# Mutating a minibinder against a molybdopterin synthase sulfur carrier subunit

The starting design is a 68-residue minibinder that lays an N-terminal loop and two helices against its target, the molybdopterin synthase sulfur carrier subunit from Flavobacteriaceae.

Target sequence: MAVIKYFGAIAEVTNCNEEQIEVSDLKVSDCLELLNEKYNLNTIDVSVALNQNLVDRESTIKLSDNDEIALLPPFAGG

Starting design: SNPGQIKISADQLRAGIRFLQRYEARLKYLLKNKAKDSATRRRLRQKIQRAKDFRELLKKMVAVVLAQ

All structures and effects on binding described here are computed predictions, not measurements.

In the binder's loop, G4 and I6 form backbone hydrogen bonds with target D56 and L54, respectively. Binder I6 also rests against target L54, V55 and D56, while binder I8 spans target L54 and F75. From helix 1, L13 meets target F75.

Along helix 2, binder F54 lies against target F7, L72 and P73, binder L57 against target F7, binder L58 against target F75, and binder M61 against target Q52 and L54. The binder's last residue, Q68, hydrogen-bonds to target N53. Each variant is made from, and compared with, the working design, meaning the best design so far.

## 1. F54Y

With F54Y, predicted affinity falls steeply. The original phenylalanine in helix 2 sits among the nonpolar target residues F7, L72 and P73, whereas the variant cannot be placed reliably on the target. Tyrosine adds only a hydroxyl, so the site may lack either the room or a hydrogen-bonding partner for it.

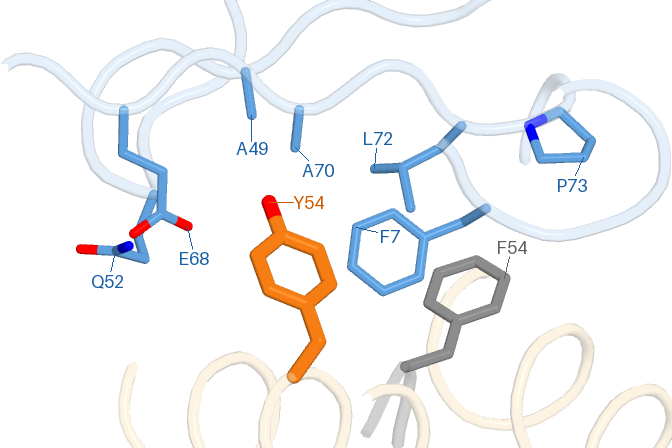
Binder mutation F54Y, with the old side chain in gray, the new one in orange, and target residues including F7, L72 and P73 in blue. The close-ups each come from a single predicted structure, whose polar contacts are dashed; the text counts only contacts that most of the models share.

## 2. M61H

M61H is strongly disfavored by the calculation. Methionine reaches from helix 2 to target Q52 and L54, but with histidine no dependable binding mode emerges. A rigid, polar ring is probably a poor substitute for a flexible, nonpolar chain here.

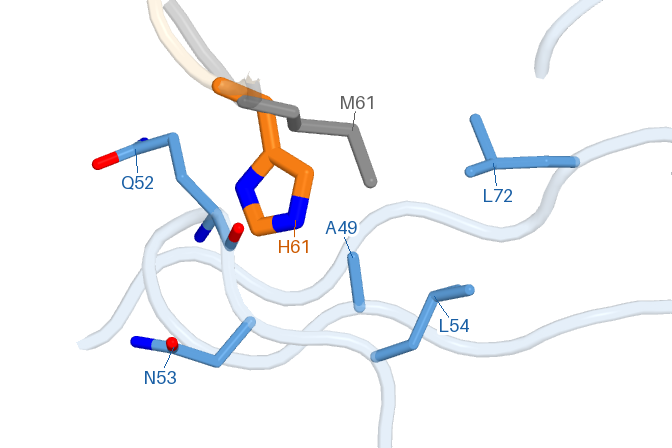
Binder mutation M61H near target A49, Q52 and L54, with the variant laid onto the earlier design's pose.

## 3. L13D

L13D is predicted to impair binding severely. The leucine in helix 1 touches the ring of target F75, and the aspartate variant has no well-defined position on the target. The likely cost is twofold: a hydrophobic contact disappears, and a charge that prefers water is set beside a nonpolar surface.

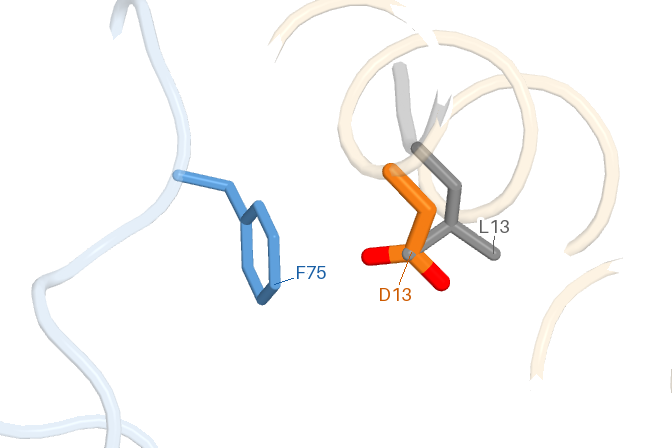
Binder mutation L13D beside target F75.

## 4. Q5I

Predicted affinity rises sharply with Q5I. Glutamine at this loop position only grazes target N53, L54 and V55, and isoleucine is similarly light in its contact with target L54, V55 and I61, so contacts alone do not explain the size of the gain. One possibility is that a β-branched residue favors the extended backbone that lets its neighbors, binder G4 and I6, pair with the target. Q5I enters the working design.

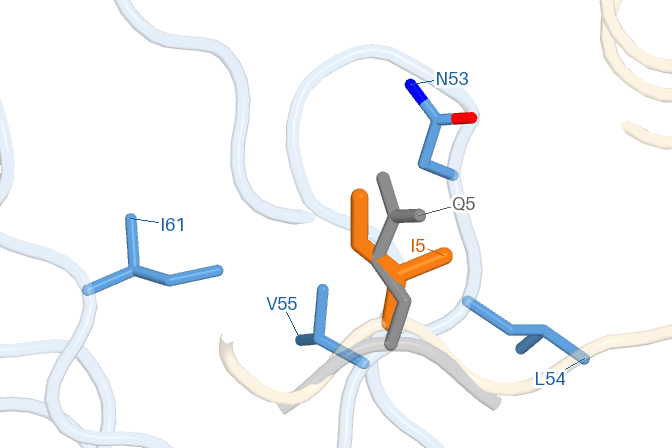
Binder mutation Q5I with target N53, L54, V55 and I61.

## 5. F54M+V64Q

The calculation heavily disfavors F54M+V64Q. In the working design, binder F54 contacts target F7, L72, P73 and F75, while V64, near the end of helix 2, brushes target Q52 and N53. The double mutant gives no trustworthy complex to inspect, and this comparison cannot separate the loss of an aromatic ring from the addition of a polar group at the rim.

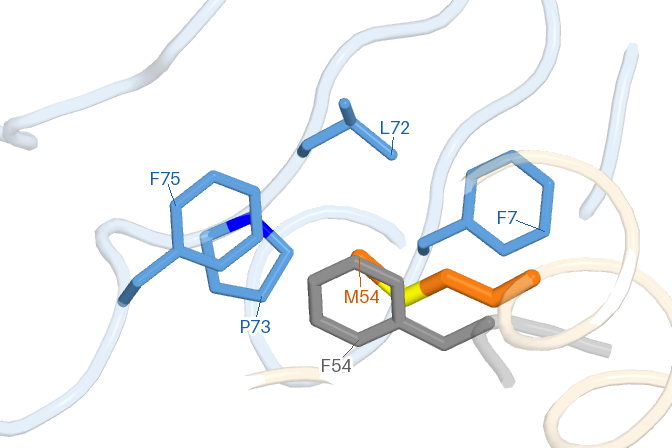
The binder's F54M mutation among target F7, L72, P73 and F75.

## 6. F19R+K60R

F19R+K60R is predicted to improve binding. F19 in helix 1 has no lasting contact with the target, but arginine there donates a hydrogen bond to the backbone of target F75. In helix 2, K60 skims target Q52, and R60 also comes within reach of the acidic target E68. Either change could contribute, and both are carried forward alongside Q5I.

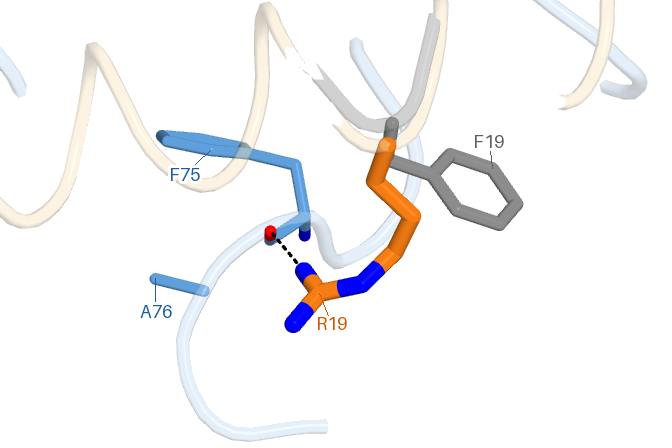
The binder's F19R mutation next to target F75 and A76.

## 7. L57I

L57I leaves predicted affinity about the same. Both isomers lie against target F7 and L72, which suggests some tolerance in side-chain shape at this helix 2 position. Elsewhere, binder R50 gains a salt bridge with target E12 and binder M61 gains contact with target L72, with no evident net benefit. The working design keeps L57.

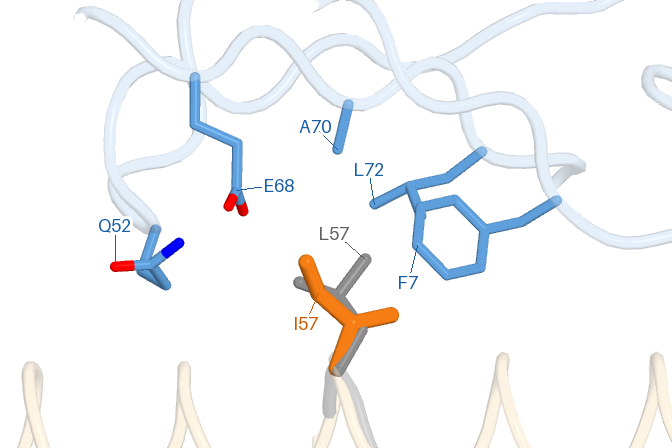
Binder mutation L57I with target residues including F7, A70 and L72.

## 8. R22K

The calculation is essentially indifferent to R22K. Neither side chain at this helix 1 position engages the target consistently, and the exchange preserves the positive charge, so there is probably little for the interface to respond to. R22 stays.

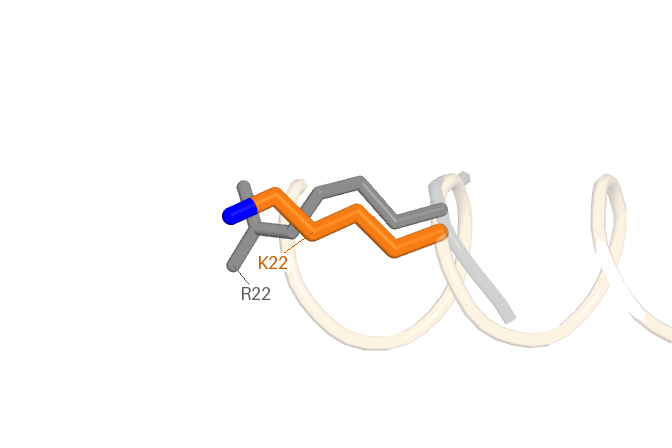
Binder mutation R22K, with no target residue close enough to be drawn.

## 9. I8M

Predicted affinity falls with I8M. Methionine meets the same target residues as isoleucine, L54 and F75, so no lost partner accounts for the result. The branched, less flexible isoleucine may fit more snugly or hold the loop steadier, and it is retained.

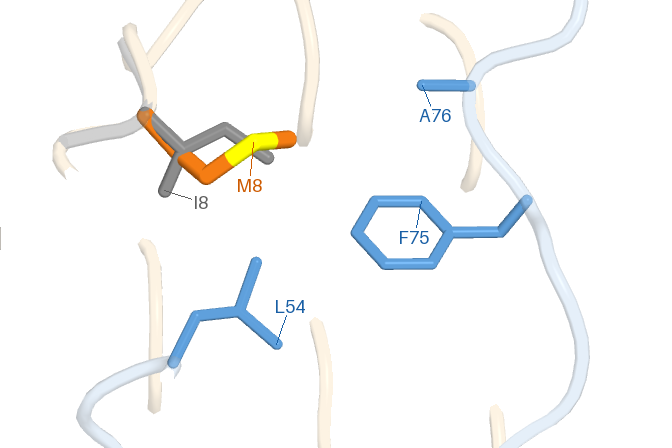
Binder mutation I8M with target L54, F75 and A76.

## 10. I5L+M61I

I5L+M61I is disfavored by the calculation. Leucine at binder position 5 still grazes target N53, L54 and V55, but no longer target I61. Isoleucine at binder position 61 keeps methionine's contact with target Q52 but loses target L54. Shorter reach in the helix and loss of β-branching in the loop are both plausible causes, and neither mutation is kept.

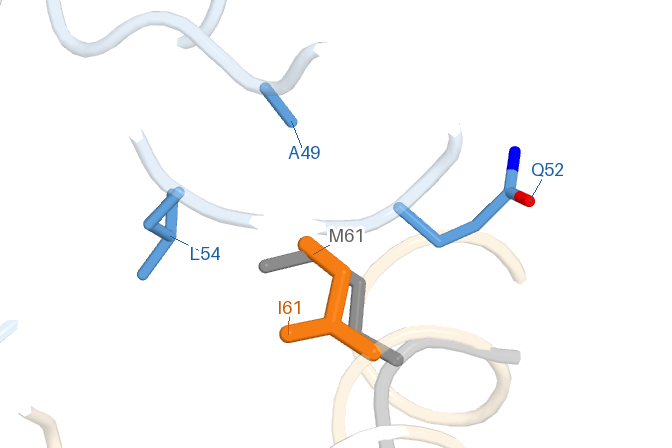
The binder's M61I mutation near target A49, Q52 and L54.

## 11. L58F

A large fall in predicted affinity follows L58F. The leucine in helix 2 rests on target F75, and the variant yields no convincing arrangement of the two proteins. Although aromatic rings can pack well together, binder I8, L13 and F54 also gather around target F75, and there may be no space for a larger side chain.

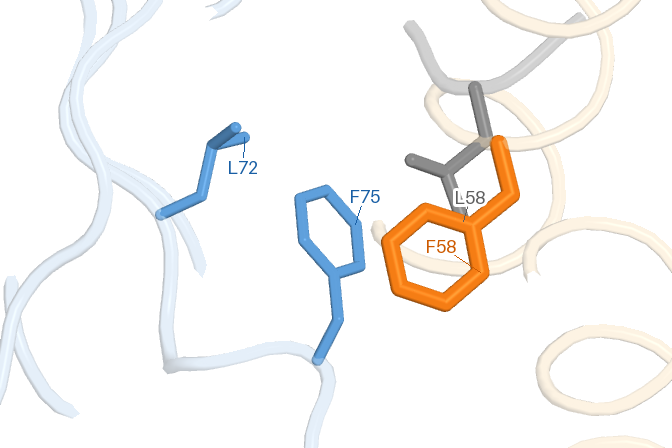
Binder mutation L58F beside target L72 and F75.

## 12. R50M+M61F

R50M+M61F is predicted to impair binding greatly. In helix 2, position 50 trades target A11 for F7 and N17, while position 61 keeps target L54, leaves Q52 and reaches L72 and F75. Binder L57 and R60 now lean on target Q52.

These gains come with losses. The backbone hydrogen bond from binder I6 to target L54 disappears, as do the contact of binder I8 with that residue and the hydrogen bond from binder Q68 to target N53. The bulky phenylalanine may push the loop away, though its effect is not isolated. The working design is unchanged.

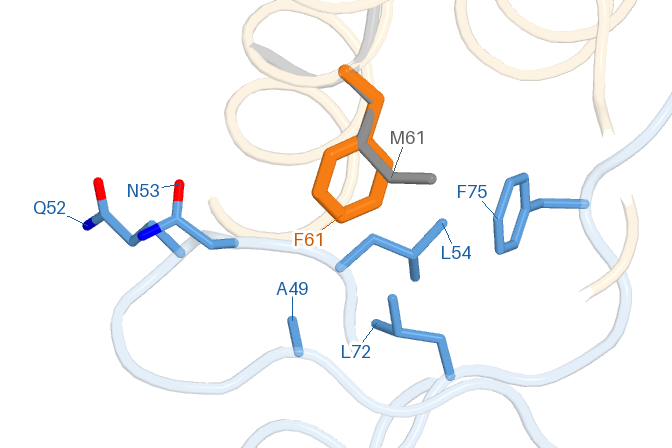
The binder's M61F mutation near target Q52, L54, L72 and F75, with the old binder laid onto the new pose.

## 13. R19A+R60H

With R19A+R60H, predicted affinity falls. Alanine cannot make the hydrogen bond that binder R19 gives to the backbone of target F75, and histidine at position 60 stays near target Q52 but no longer approaches target E68. The result agrees with variant 6, again without showing which position matters more. Both arginines remain.

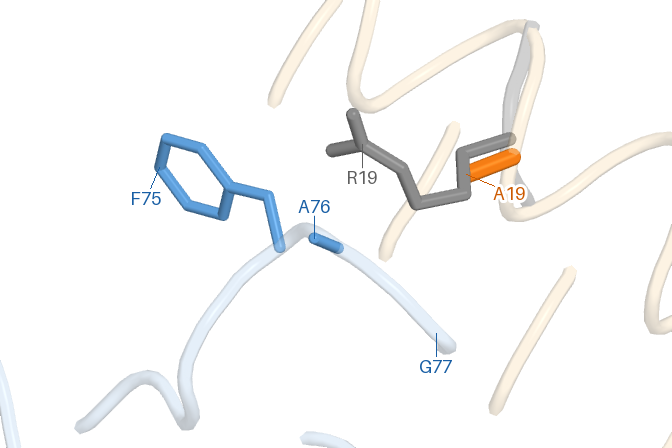
The binder's R19A mutation with target F75, A76 and G77.

## 14. M61Q

The calculation strongly disfavors M61Q. Glutamine loses methionine's contact with target Q52, still touches target L54 and forms a hydrogen bond to its backbone. The binder shifts, and its R50 moves from target A11 to F7 and N17, hydrogen-bonding to the backbone of the latter.

As in variant 12, binder I6 loses its backbone bond to target L54, and binder I8 no longer rests on that residue. Glutamine may compete with the loop for the edge of the target strand: a new hydrogen bond can cost more than it supplies if it displaces an existing one. M61 is kept.

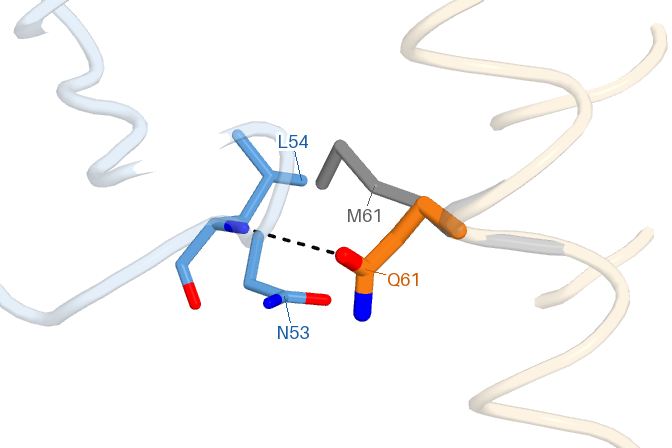
Binder mutation M61Q beside target N53 and L54, with the old binder laid onto the new pose.

## 15. R50N

R50N is favored by the calculation. Arginine lies against target A11, whereas asparagine hydrogen-bonds to the backbone of target Y6 and G8 and to target N17, and also touches target F7. Its short amide can both donate and accept hydrogen bonds, which appears to suit this stretch of backbone and to outweigh a lost contact between binder D53 and target F7. R50N joins the working design.

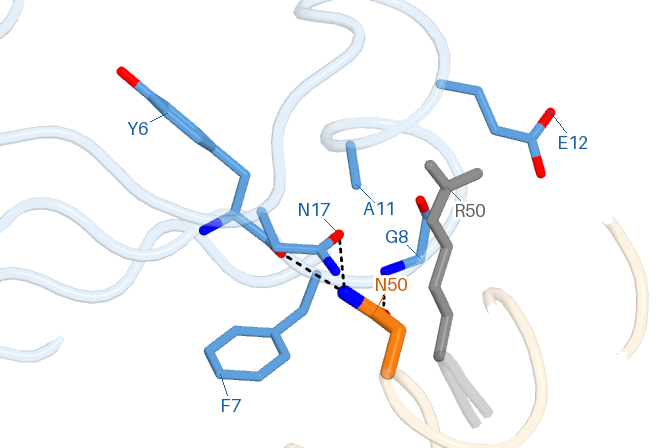
Binder mutation R50N among target residues including Y6, F7, G8, A11 and N17.

## 16. V64I

Predicted affinity holds roughly steady with V64I. Valine only skims target Q52 and N53, and the larger isoleucine makes fuller contact with Q52. Extra nonpolar surface against a polar residue at the rim seems to be worth little, and V64 stays.

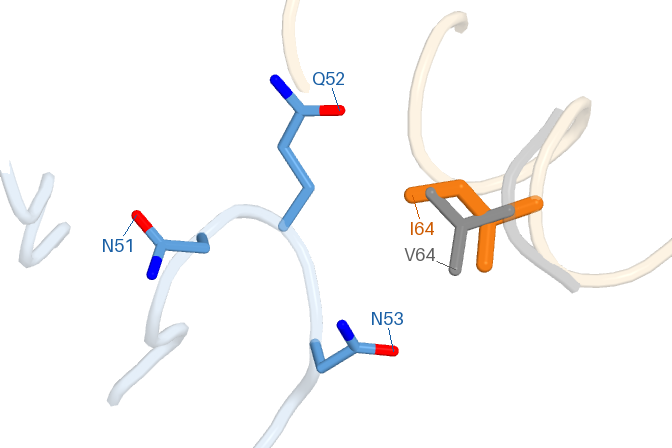
Binder mutation V64I with target N51, Q52 and N53.

## 17. N50V

N50V is predicted to impair binding. Valine preserves the contact with target F7, but its side chain cannot form asparagine's hydrogen bonds to target Y6, G8 and N17. Because the two residues are similar in size, the comparison points to those bonds as the source of asparagine's advantage. The working design retains N50.

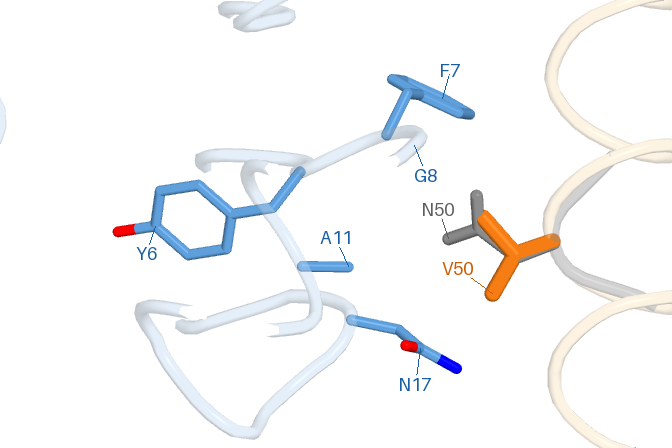
Binder mutation N50V with target Y6, F7, G8, A11 and N17.

## 18. R60M

R60M makes no appreciable difference to predicted affinity. In the current working design, binder R60 forms a salt bridge with target E68 but also sits close to the positive charge of target K5. Methionine has neither interaction and merely brushes target Q52, so the lost attraction and the relieved repulsion may roughly cancel. R60 is kept.

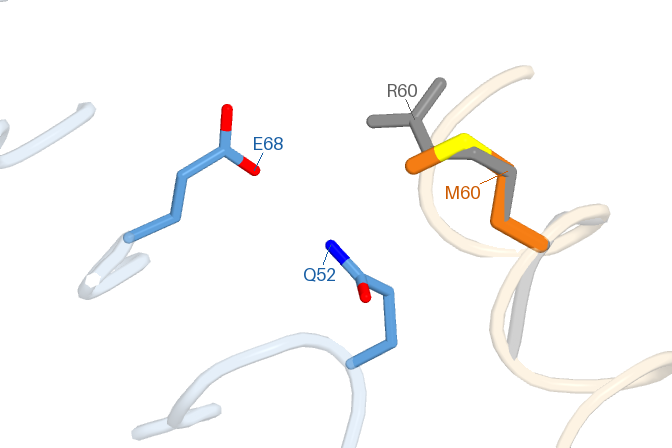
Binder mutation R60M near target Q52 and E68.

## 19. F54M

With F54M alone, predicted affinity is about unchanged. Methionine covers the same target residues as phenylalanine, F7, L72, P73 and F75, suggesting that the site needs nonpolar bulk more than an aromatic ring. This casts suspicion on V64Q in variant 5, although the mutations adopted since then might also cushion F54M. The working design keeps F54.

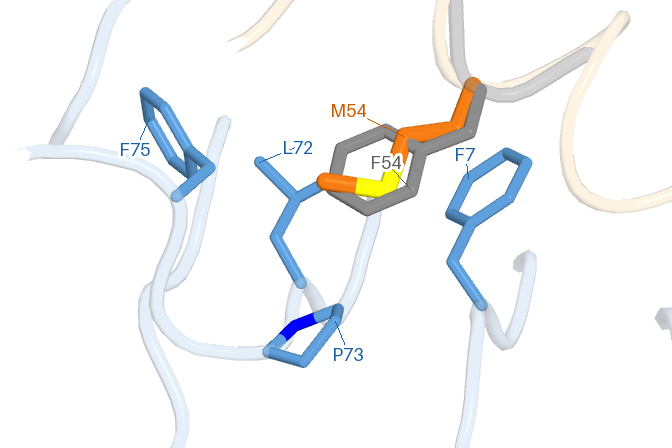
Binder mutation F54M with target F7, L72, P73 and F75.

## The final design and what the target wants

The best design overall carries Q5I+F19R+R50N+K60R. Its predicted affinity is far above that of the start, and its interface is modelled with confidence.

Final design: SNPGIIKISADQLRAGIRRLQRYEARLKYLLKNKAKDSATRRRLRQKIQNAKDFRELLKRMVAVVLAQ

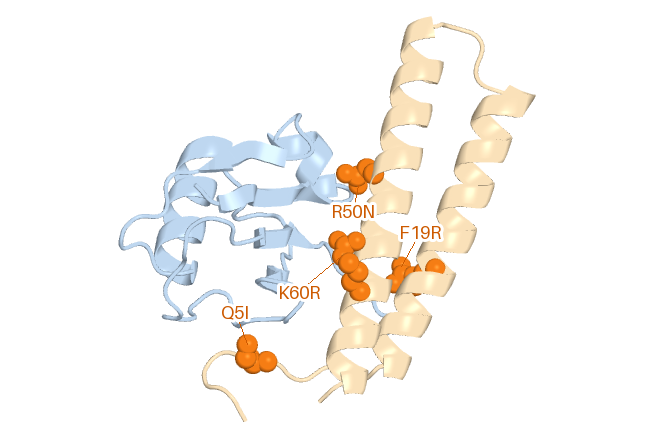
The whole final complex, with the target in pale blue, the binder in pale orange, and the side chains that differ from the start as orange spheres.

The predictions favor a closely fitted nonpolar surface over target F7, L54, L72, P73 and F75. On the binder, that means isoleucine at 8, leucine at 13 and 58, phenylalanine or methionine at 54, leucine or isoleucine at 57, and methionine at 61. They also favor a loop that pairs its backbone with target L54 and D56 through binder I6 and G4, with isoleucine between them at position 5.

Among the polar contacts, the clearest preference is for asparagine at binder position 50, where it can hydrogen-bond to target Y6, G8 and N17. The case for charged residues is less certain. Arginines at binder positions 19 and 60 are favored as a pair, but R60 can give way to methionine, and the R19 hydrogen bond is not among the final design's steady contacts. Binder R43 and K47 form salt bridges with target E12, though no variant tests them.

The calculation disfavors polar or charged groups in the binder's nonpolar patch (D13, Y54, H61 or Q61), a bulky ring at 58, methionine at 8 and valine at 50. It likewise disfavors variants that gain new contacts while breaking the loop's backbone pairing with target L54.